Q: What is the target, and where does the binder sit?

A: It is orotate phosphoribosyltransferase from Flavobacteriales, an enzyme of pyrimidine synthesis. The site spans its N-terminus, a loop with neighbouring strands, and a largely hydrophobic helix. All structures and binding effects here are computed, and would take experiments to confirm.

Q: Here is the target sequence: MYKNIKMKLEGRKIVVNKSADQLVEMLKNPEDYKALMPDSLQNFEARDNGFKFSLKGMPEIALKIENVTNSEVVLKSASSSLDFELKGTMNPVSENQTEVQLLFEGKFNPFIKMMVEKPLQNFINSLSDNLEKI

And here is the starting design, a 94-residue helical minibinder: SEELREDLQAIKEAREYMDGVFRNLERYIKTGDANDAKLQLGYFKRAAKRFLKALDDNMKGDAEYMREVEKLRKHLNRELARLDRLLAVRMAND

Backbone model:
């Protein structure tokens, strides 16, 4: 009855005024993710190949930077009880502009999904807004 | 049964998630804007109410399931009351 169900969220496609190579250099560095965090950020701690943070009204989240290439960045949960990933697709549209879309996918029991879906969508939207400004 | 085991695991996972929220709210009550902390606690209380109703709507008559649901309900109520008291002290000091 309460089996984990797949939850998929997506952000809007944005254009970032950075080349894909510039984005790769930024997104390989855990400290650089702090500037992308929304105003609801309560704490942020860069870690070896990842980072931990918390937002208002949410538990602390730990992420591992699993892969950063010129076509995508993949972050996965480093928390033992959560199975999710946050992906950013990157498609060059000019020499110094890259189209980016954030995609979230995870498996959650229905009760957790009910509590987390809206805050996570807001988080994704805020990350998209902040990425668009760099 | 397999179904019972899955249901008990889901309850356990939900509790662990909520405990993380309790830690977050406690930190924010202590260090953040008191009025915003009150708002965030209110949002979570409404979510917890929906969660407890979902548990009630899925009552199974299994004694172990019922016992774990009641333990969770008592835990949630105790933690929410604790956060209410912490917030009240904070607002009285502000």
């Amino acid at each position: 009855m309460y089996k984990n169900i797949k939850m998929k969220l997506e952000g809007r496609k944005i254009v970032v005024n950075k080349s894909a190579d510039q984005l790769v250099e930024m997104l390989k560095n855990p400290e650089d993710y702090k500037a992308l965090m929304p105003d609801s950020l309560q704490n942020f701690e860069a870690r070896d190949n990842g980072f931990k943070f918390s937002l208002k009204g949410m538990p602390e989240i730990a992420l591992k930077i699993e892969n950063v290439t010129n076509s995508e960045v993949v972050l996965k949960s480093a928390s033992s009880s959560l199975d999710f990933e946050l992906k950013g697709t990157m498609n060059p549209v000019s020499e110094n502009q890259t189209e980016v879309q954030l995609l979230f996918e995870g498996k959650f029991n229905p009760f957790i999904k009910m509590m987390v879906e809206k805050p996570l969508q807001n988080f994704i939207n805020s990350l998209s807004d902040n990425l668009e400004k760099i | 049964s397999e179904e019972l085991r899955e249901d008990l695991q889901a309850i356990k996972e939900a509790r662990e998630y909520m405990d993380g929220v309790f830690r977050n709210l406690e930190r924010y009550i202590k260090t953040g804007d008191a009025n915003d902390a009150k708002l965030q606690l209110g949002y979570f209380k409404r979510a917890a109410k929906r969660f407890l109703k979902a548990l009630d709507d899925n009552m199974k008559g299994d004694a172990e399931y019922m016992r774990e649901v009641e333990k969770l309900r008592k835990h949630l109520n105790r933690e929410l009351a604790r956060l209410d008291r912490l917030l009240a002290v904070r607002m009285a000091n502000d």

Each step makes replacements in the parent, the best design so far. What does Y28K do in binder helix 1?

A: Y28K is predicted to be very harmful, so the parent stays. Y28 rests against target Q42 and K56 and hydrogen-bonds to K56; with lysine, no reliable binding mode emerges. Losing the ring and placing a positive charge beside K56 may both contribute.

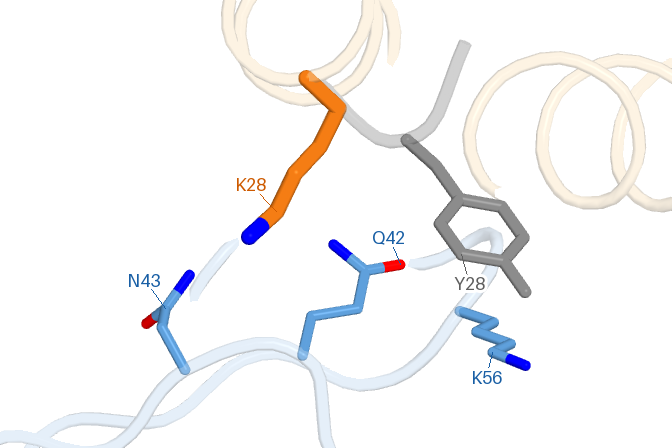
Y28K near target Q42, N43 and K56, with the old side chain gray, the new one orange and target residues blue. In every panel, a dashed line is a polar contact in that particular model; the discussion ignores those that don't recur across predictions.

Q: What about A14V?

A: It is expected to help, and is kept. Both side chains touch target F111, but the larger valine probably fits this hydrophobic surface more snugly. The backbone of binder N58 also gains a hydrogen bond to target Y2.

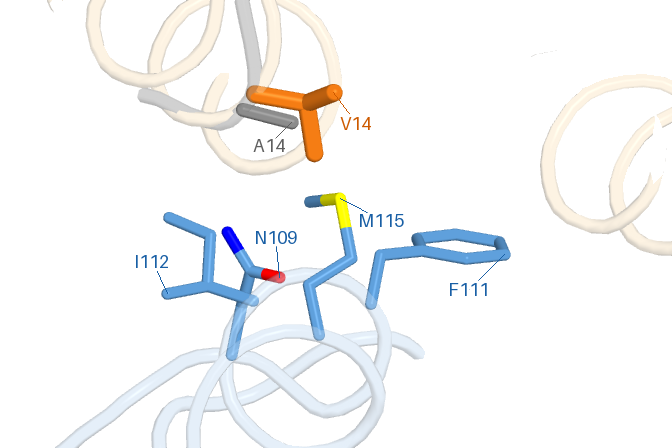
A14V beside target F111, I112 and M115.

Q: And E6D, E13P, V14I and Y17F together?

A: They are expected to hurt badly, and are dropped. The parent's residues reach target K3, N109, F111 and the patch around M115, whereas the variant cannot be placed with confidence. Proline may disrupt helix 1, though its effect is not isolated.

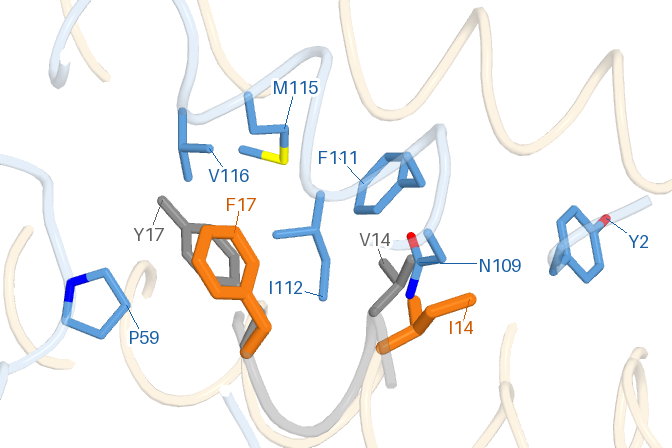
Y17F and V14I near target P59, F111, I112 and M115.

Q: How do E13L and D36T fare?

A: The pair is predicted to be very harmful and is discarded. In the parent, E13 hydrogen-bonds to target N109, and D36 in helix 2 forms a salt bridge with target K56. The variant has no dependable pose, perhaps because neutral threonine cannot balance that lysine's charge.

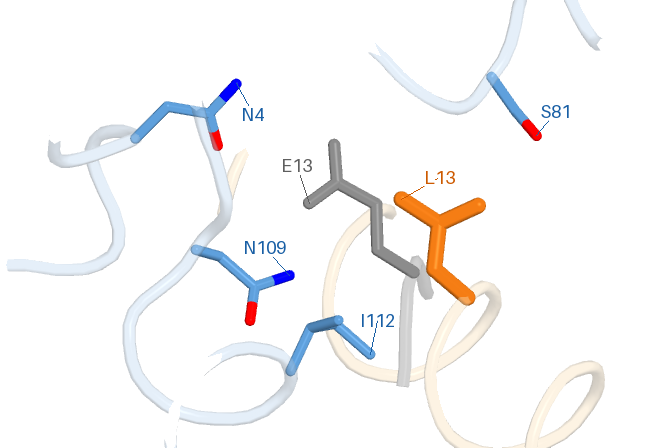
E13L near target N4, N109 and I112.

Q: What happens with Y17F and F51V?

A: This step is predicted to be helpful and becomes the parent. F17 keeps the ring's contacts with target P59, I112, M115 and V116, suggesting the hydroxyl is dispensable. V51 retains target F111 and M114 and adds M115, which binder Y43 now meets too. The smaller valine may let helix 2 settle closer.

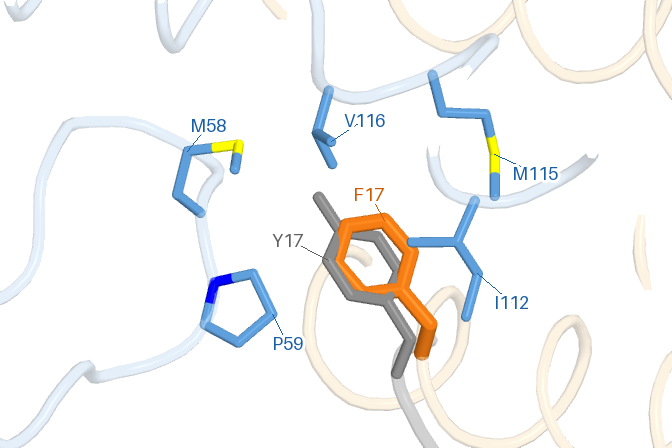
Y17F among target P59, I112, M115 and V116.

Q: And Y65L, in helix 3?

A: It is expected to help and carries forward. The tyrosine's hydrogen bond and packing with target Y2 disappear, and leucine makes no lasting contact, so local contacts do not explain the gain. Elsewhere, binder V21 meets target G57 and M58, and binder N24 hydrogen-bonds to target S54.

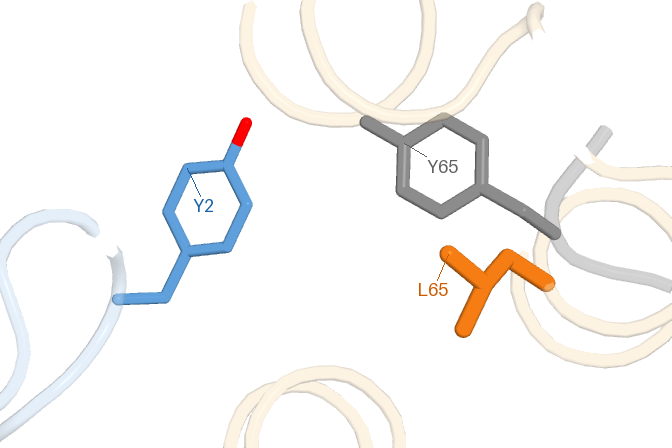
Y65L beside target Y2.

Q: What do D36W and A54F do?

A: They are predicted to be very harmful, and neither is kept. W36 still lies against target K56 but cannot form the salt bridge. F54 touches target F111 but loses alanine's contact with M114. The lost charge, the added bulk or both could be responsible.

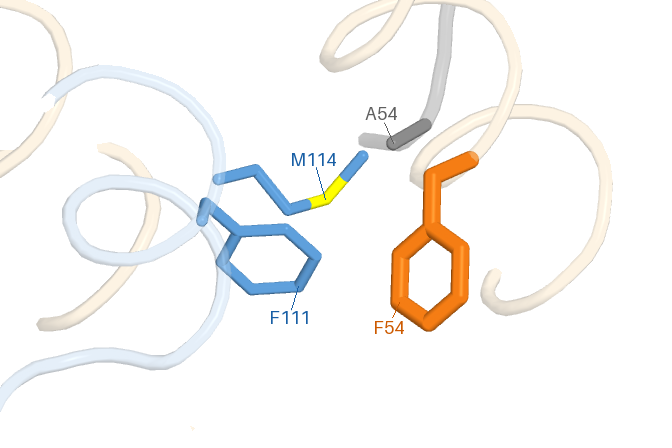
A54F beside target F111 and M114.

Q: How about D7G with R50T?

A: The pair is expected to help, giving a new parent. G7 only grazes target Y2, where aspartate had packed, and position 50 stays at the fringe of target M114. The benefit may be indirect: binder E3 now reaches target Y2, A10 meets target F111, and N24 hydrogen-bonds to target Q42.

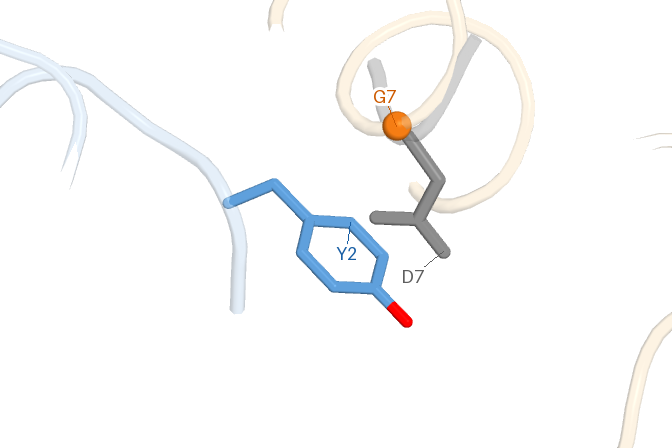
D7G beside target Y2.

Q: What comes of G20W, Y28T, N58L and M59Y?

A: Together they are expected to hurt, so the parent stands. W20 spreads over target P59, I61, S81 and L82, but the binder shifts. T28 loses target Q42 and K56, while positions 58 and 59 largely withdraw from target Y2 and F111. The new surface apparently does not repay those losses.

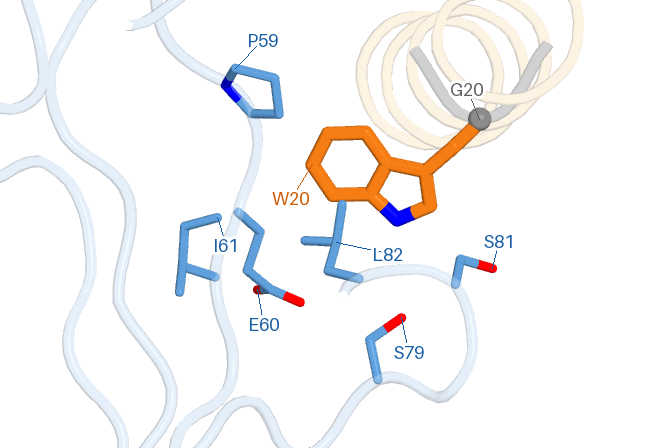
G20W near target P59, I61, S81 and L82, with the old binder overlaid on the new pose.

Q: And V21L, N24V, R27K and N58H?

A: This set is predicted to be harmful and is left behind. N24 hydrogen-bonds to target Q42 and S54 and to the backbone of L55 and M58; valine can only lean against the loop. That loss is a plausible cause, although L21 also moves onto target P59. H58 preserves the old contacts.

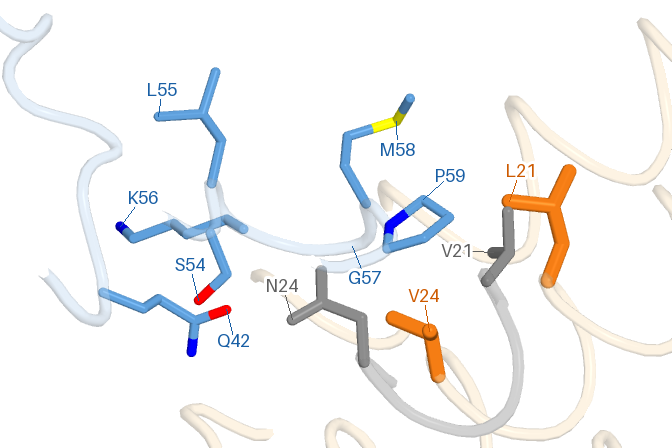
N24V and V21L near target Q42 and the stretch from S54 to P59.

Q: What about F17Y, F44I, A47Q and L55F?

A: They are predicted to be helpful, and all enter the parent. I44 reaches target G57 and Q47 reaches target M115, where their predecessors make no consistent contact. The restored Y17 keeps the same partners, and F55 stays on target F111. Broader packing along helix 2 may explain the gain, but no single replacement can be credited.

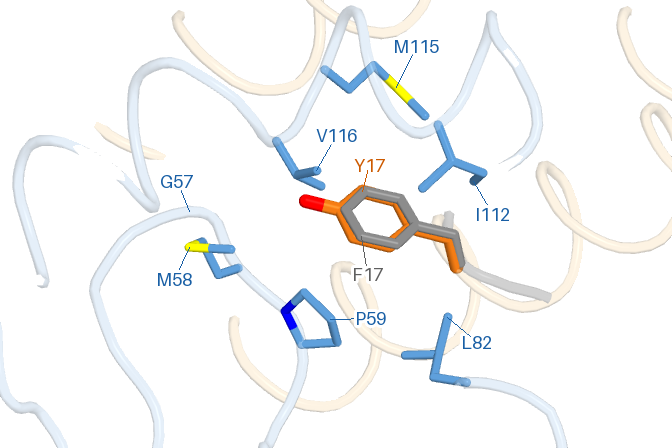
F17Y among target P59, I112, M115 and V116.

Q: What does N58A do?

A: It is predicted to be harmless, with no real gain, so N58 stays. Alanine still touches target F111, and the hydrogen bond to target Y2 survives because it uses the binder's backbone.

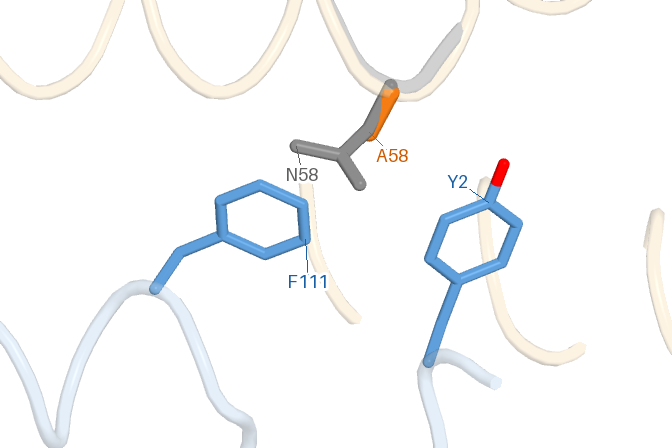
N58A beside target Y2 and F111.

Q: And N24Y?

A: N24Y is expected to hurt and is not adopted. Tyrosine rests on target S54 but loses the hydrogen bonds to S54 and the backbone of L55 and M58. As a lone replacement, it supports the idea that this spot suits a compact amide, which can both donate and accept hydrogen bonds.

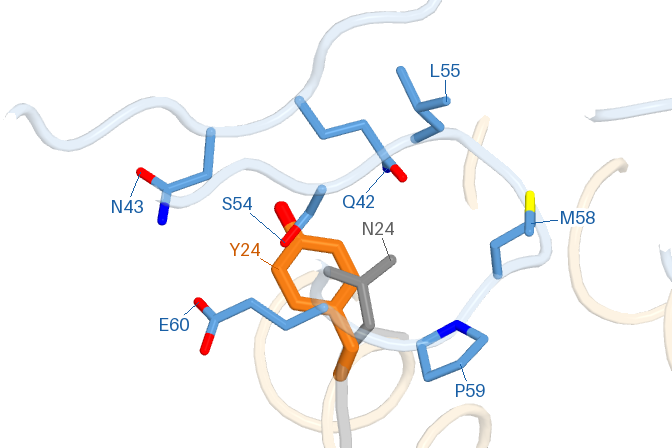
N24Y near target S54, L55 and M58.

Q: How do G7E, V21A, I44T and F55S fare?

A: They are expected to hurt severely and are rejected. E7 gains contact with target Y2, but A21 loses target P59, T44 only skims target G57, and S55 scarcely reaches target F111. Making several hydrophobic side chains smaller or more polar probably strips away too much packing.

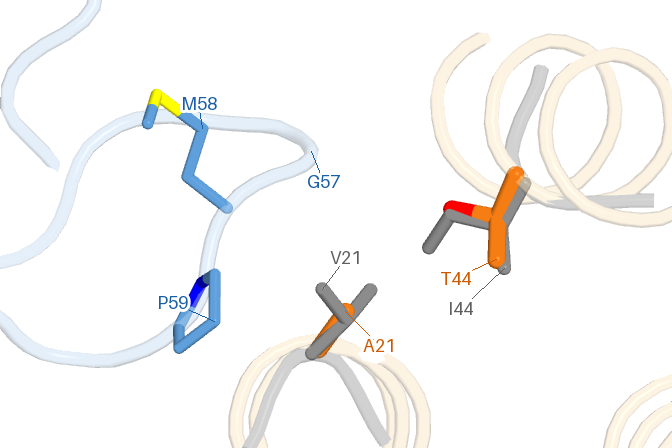
V21A and I44T near target G57, M58 and P59.

Q: What if T50R restores the arginine?

A: That is predicted to be harmless but no better, so T50 remains. Arginine adds a hydrogen bond to the backbone of target M114, perhaps offset as binder Q47 and V51 lose contacts. This hints that D7G matters more in the earlier pair.

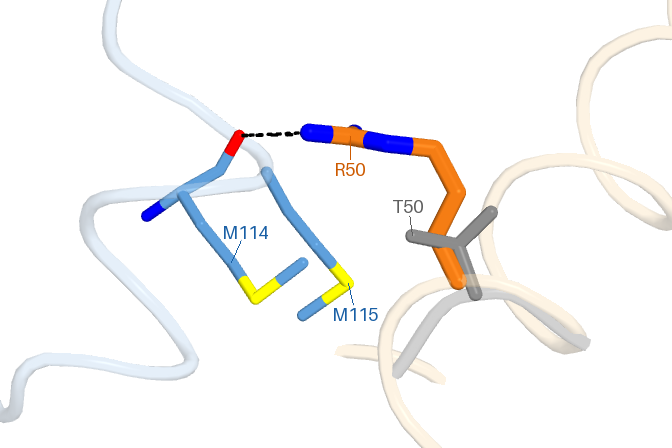
T50R beside target M114 and M115.

Q: And E13H?

A: The replacement is predicted to be harmless, and the parent is unchanged. Histidine gives up the hydrogen bond to target N109 and merely brushes N4, N109 and I112. That bond seems to count for little, which casts more suspicion on D36T in the step with E13L.

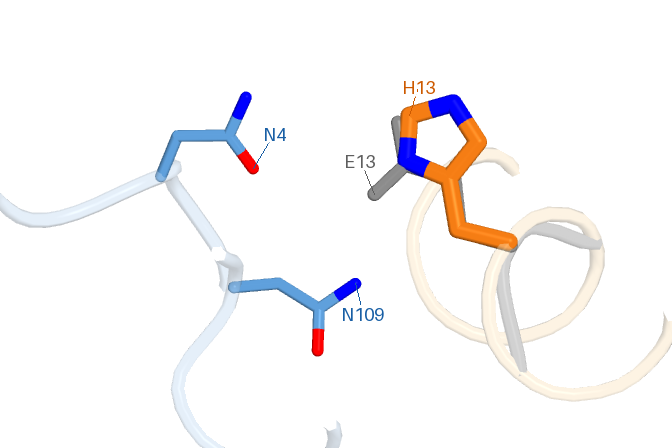
E13H near target N4 and N109.

Q: What about V14Y with A54F?

A: The pair is predicted to be harmful and is set aside. Y14 keeps valine's contacts with target I112 and M115, and F54 adds target P110. However, binder T50 loses target M114 and binder N58 loses target F111, so the rings may be holding their neighbours away.

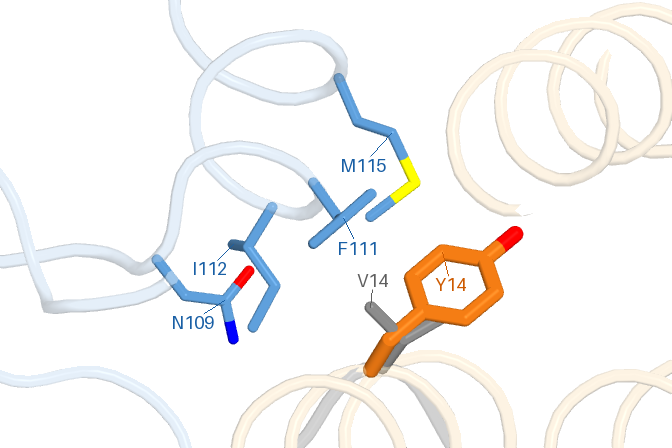
V14Y near target F111, I112 and M115.

Q: Which design is best overall?

A: The standing parent, which is predicted to bind far better than the start and has a confidently modelled interface. It carries D7G, A14V, F44I, A47Q, R50T, F51V, L55F and Y65L.

Its sequence is: SEELREGLQAIKEVREYMDGVFRNLERYIKTGDANDAKLQLGYIKRQAKTVLKAFDDNMKGDAELMREVEKLRKHLNRELARLDRLLAVRMAND

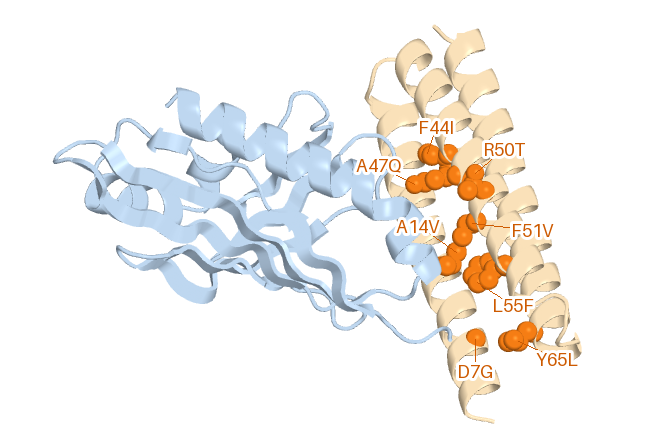
The final complex, with the target pale blue, the binder pale orange and side chains that differ from the start as orange spheres.

Q: So what does this target want from a binder?

A: The predictions favor well-fitted hydrophobic packing against the target helix bearing F111 and M115: valine at binder positions 14 and 51, an aromatic ring at 17 and a large nonpolar residue at 55. Around the target's S54 to P59 stretch, they favor binder N24 for hydrogen bonds, Y28 against target Q42, D36 opposite target K56, and aliphatic side chains at 21 and 44. Binder positions 13, 50 and 58 tolerate some change.

They argue against lysine at 28 and tyrosine at 24. Less certainly, because these replacements come in groups, they disfavor proline in helix 1, losing the charge at 36, bulky rings at 14 or 54, and small or polar residues at 21, 44 and 55.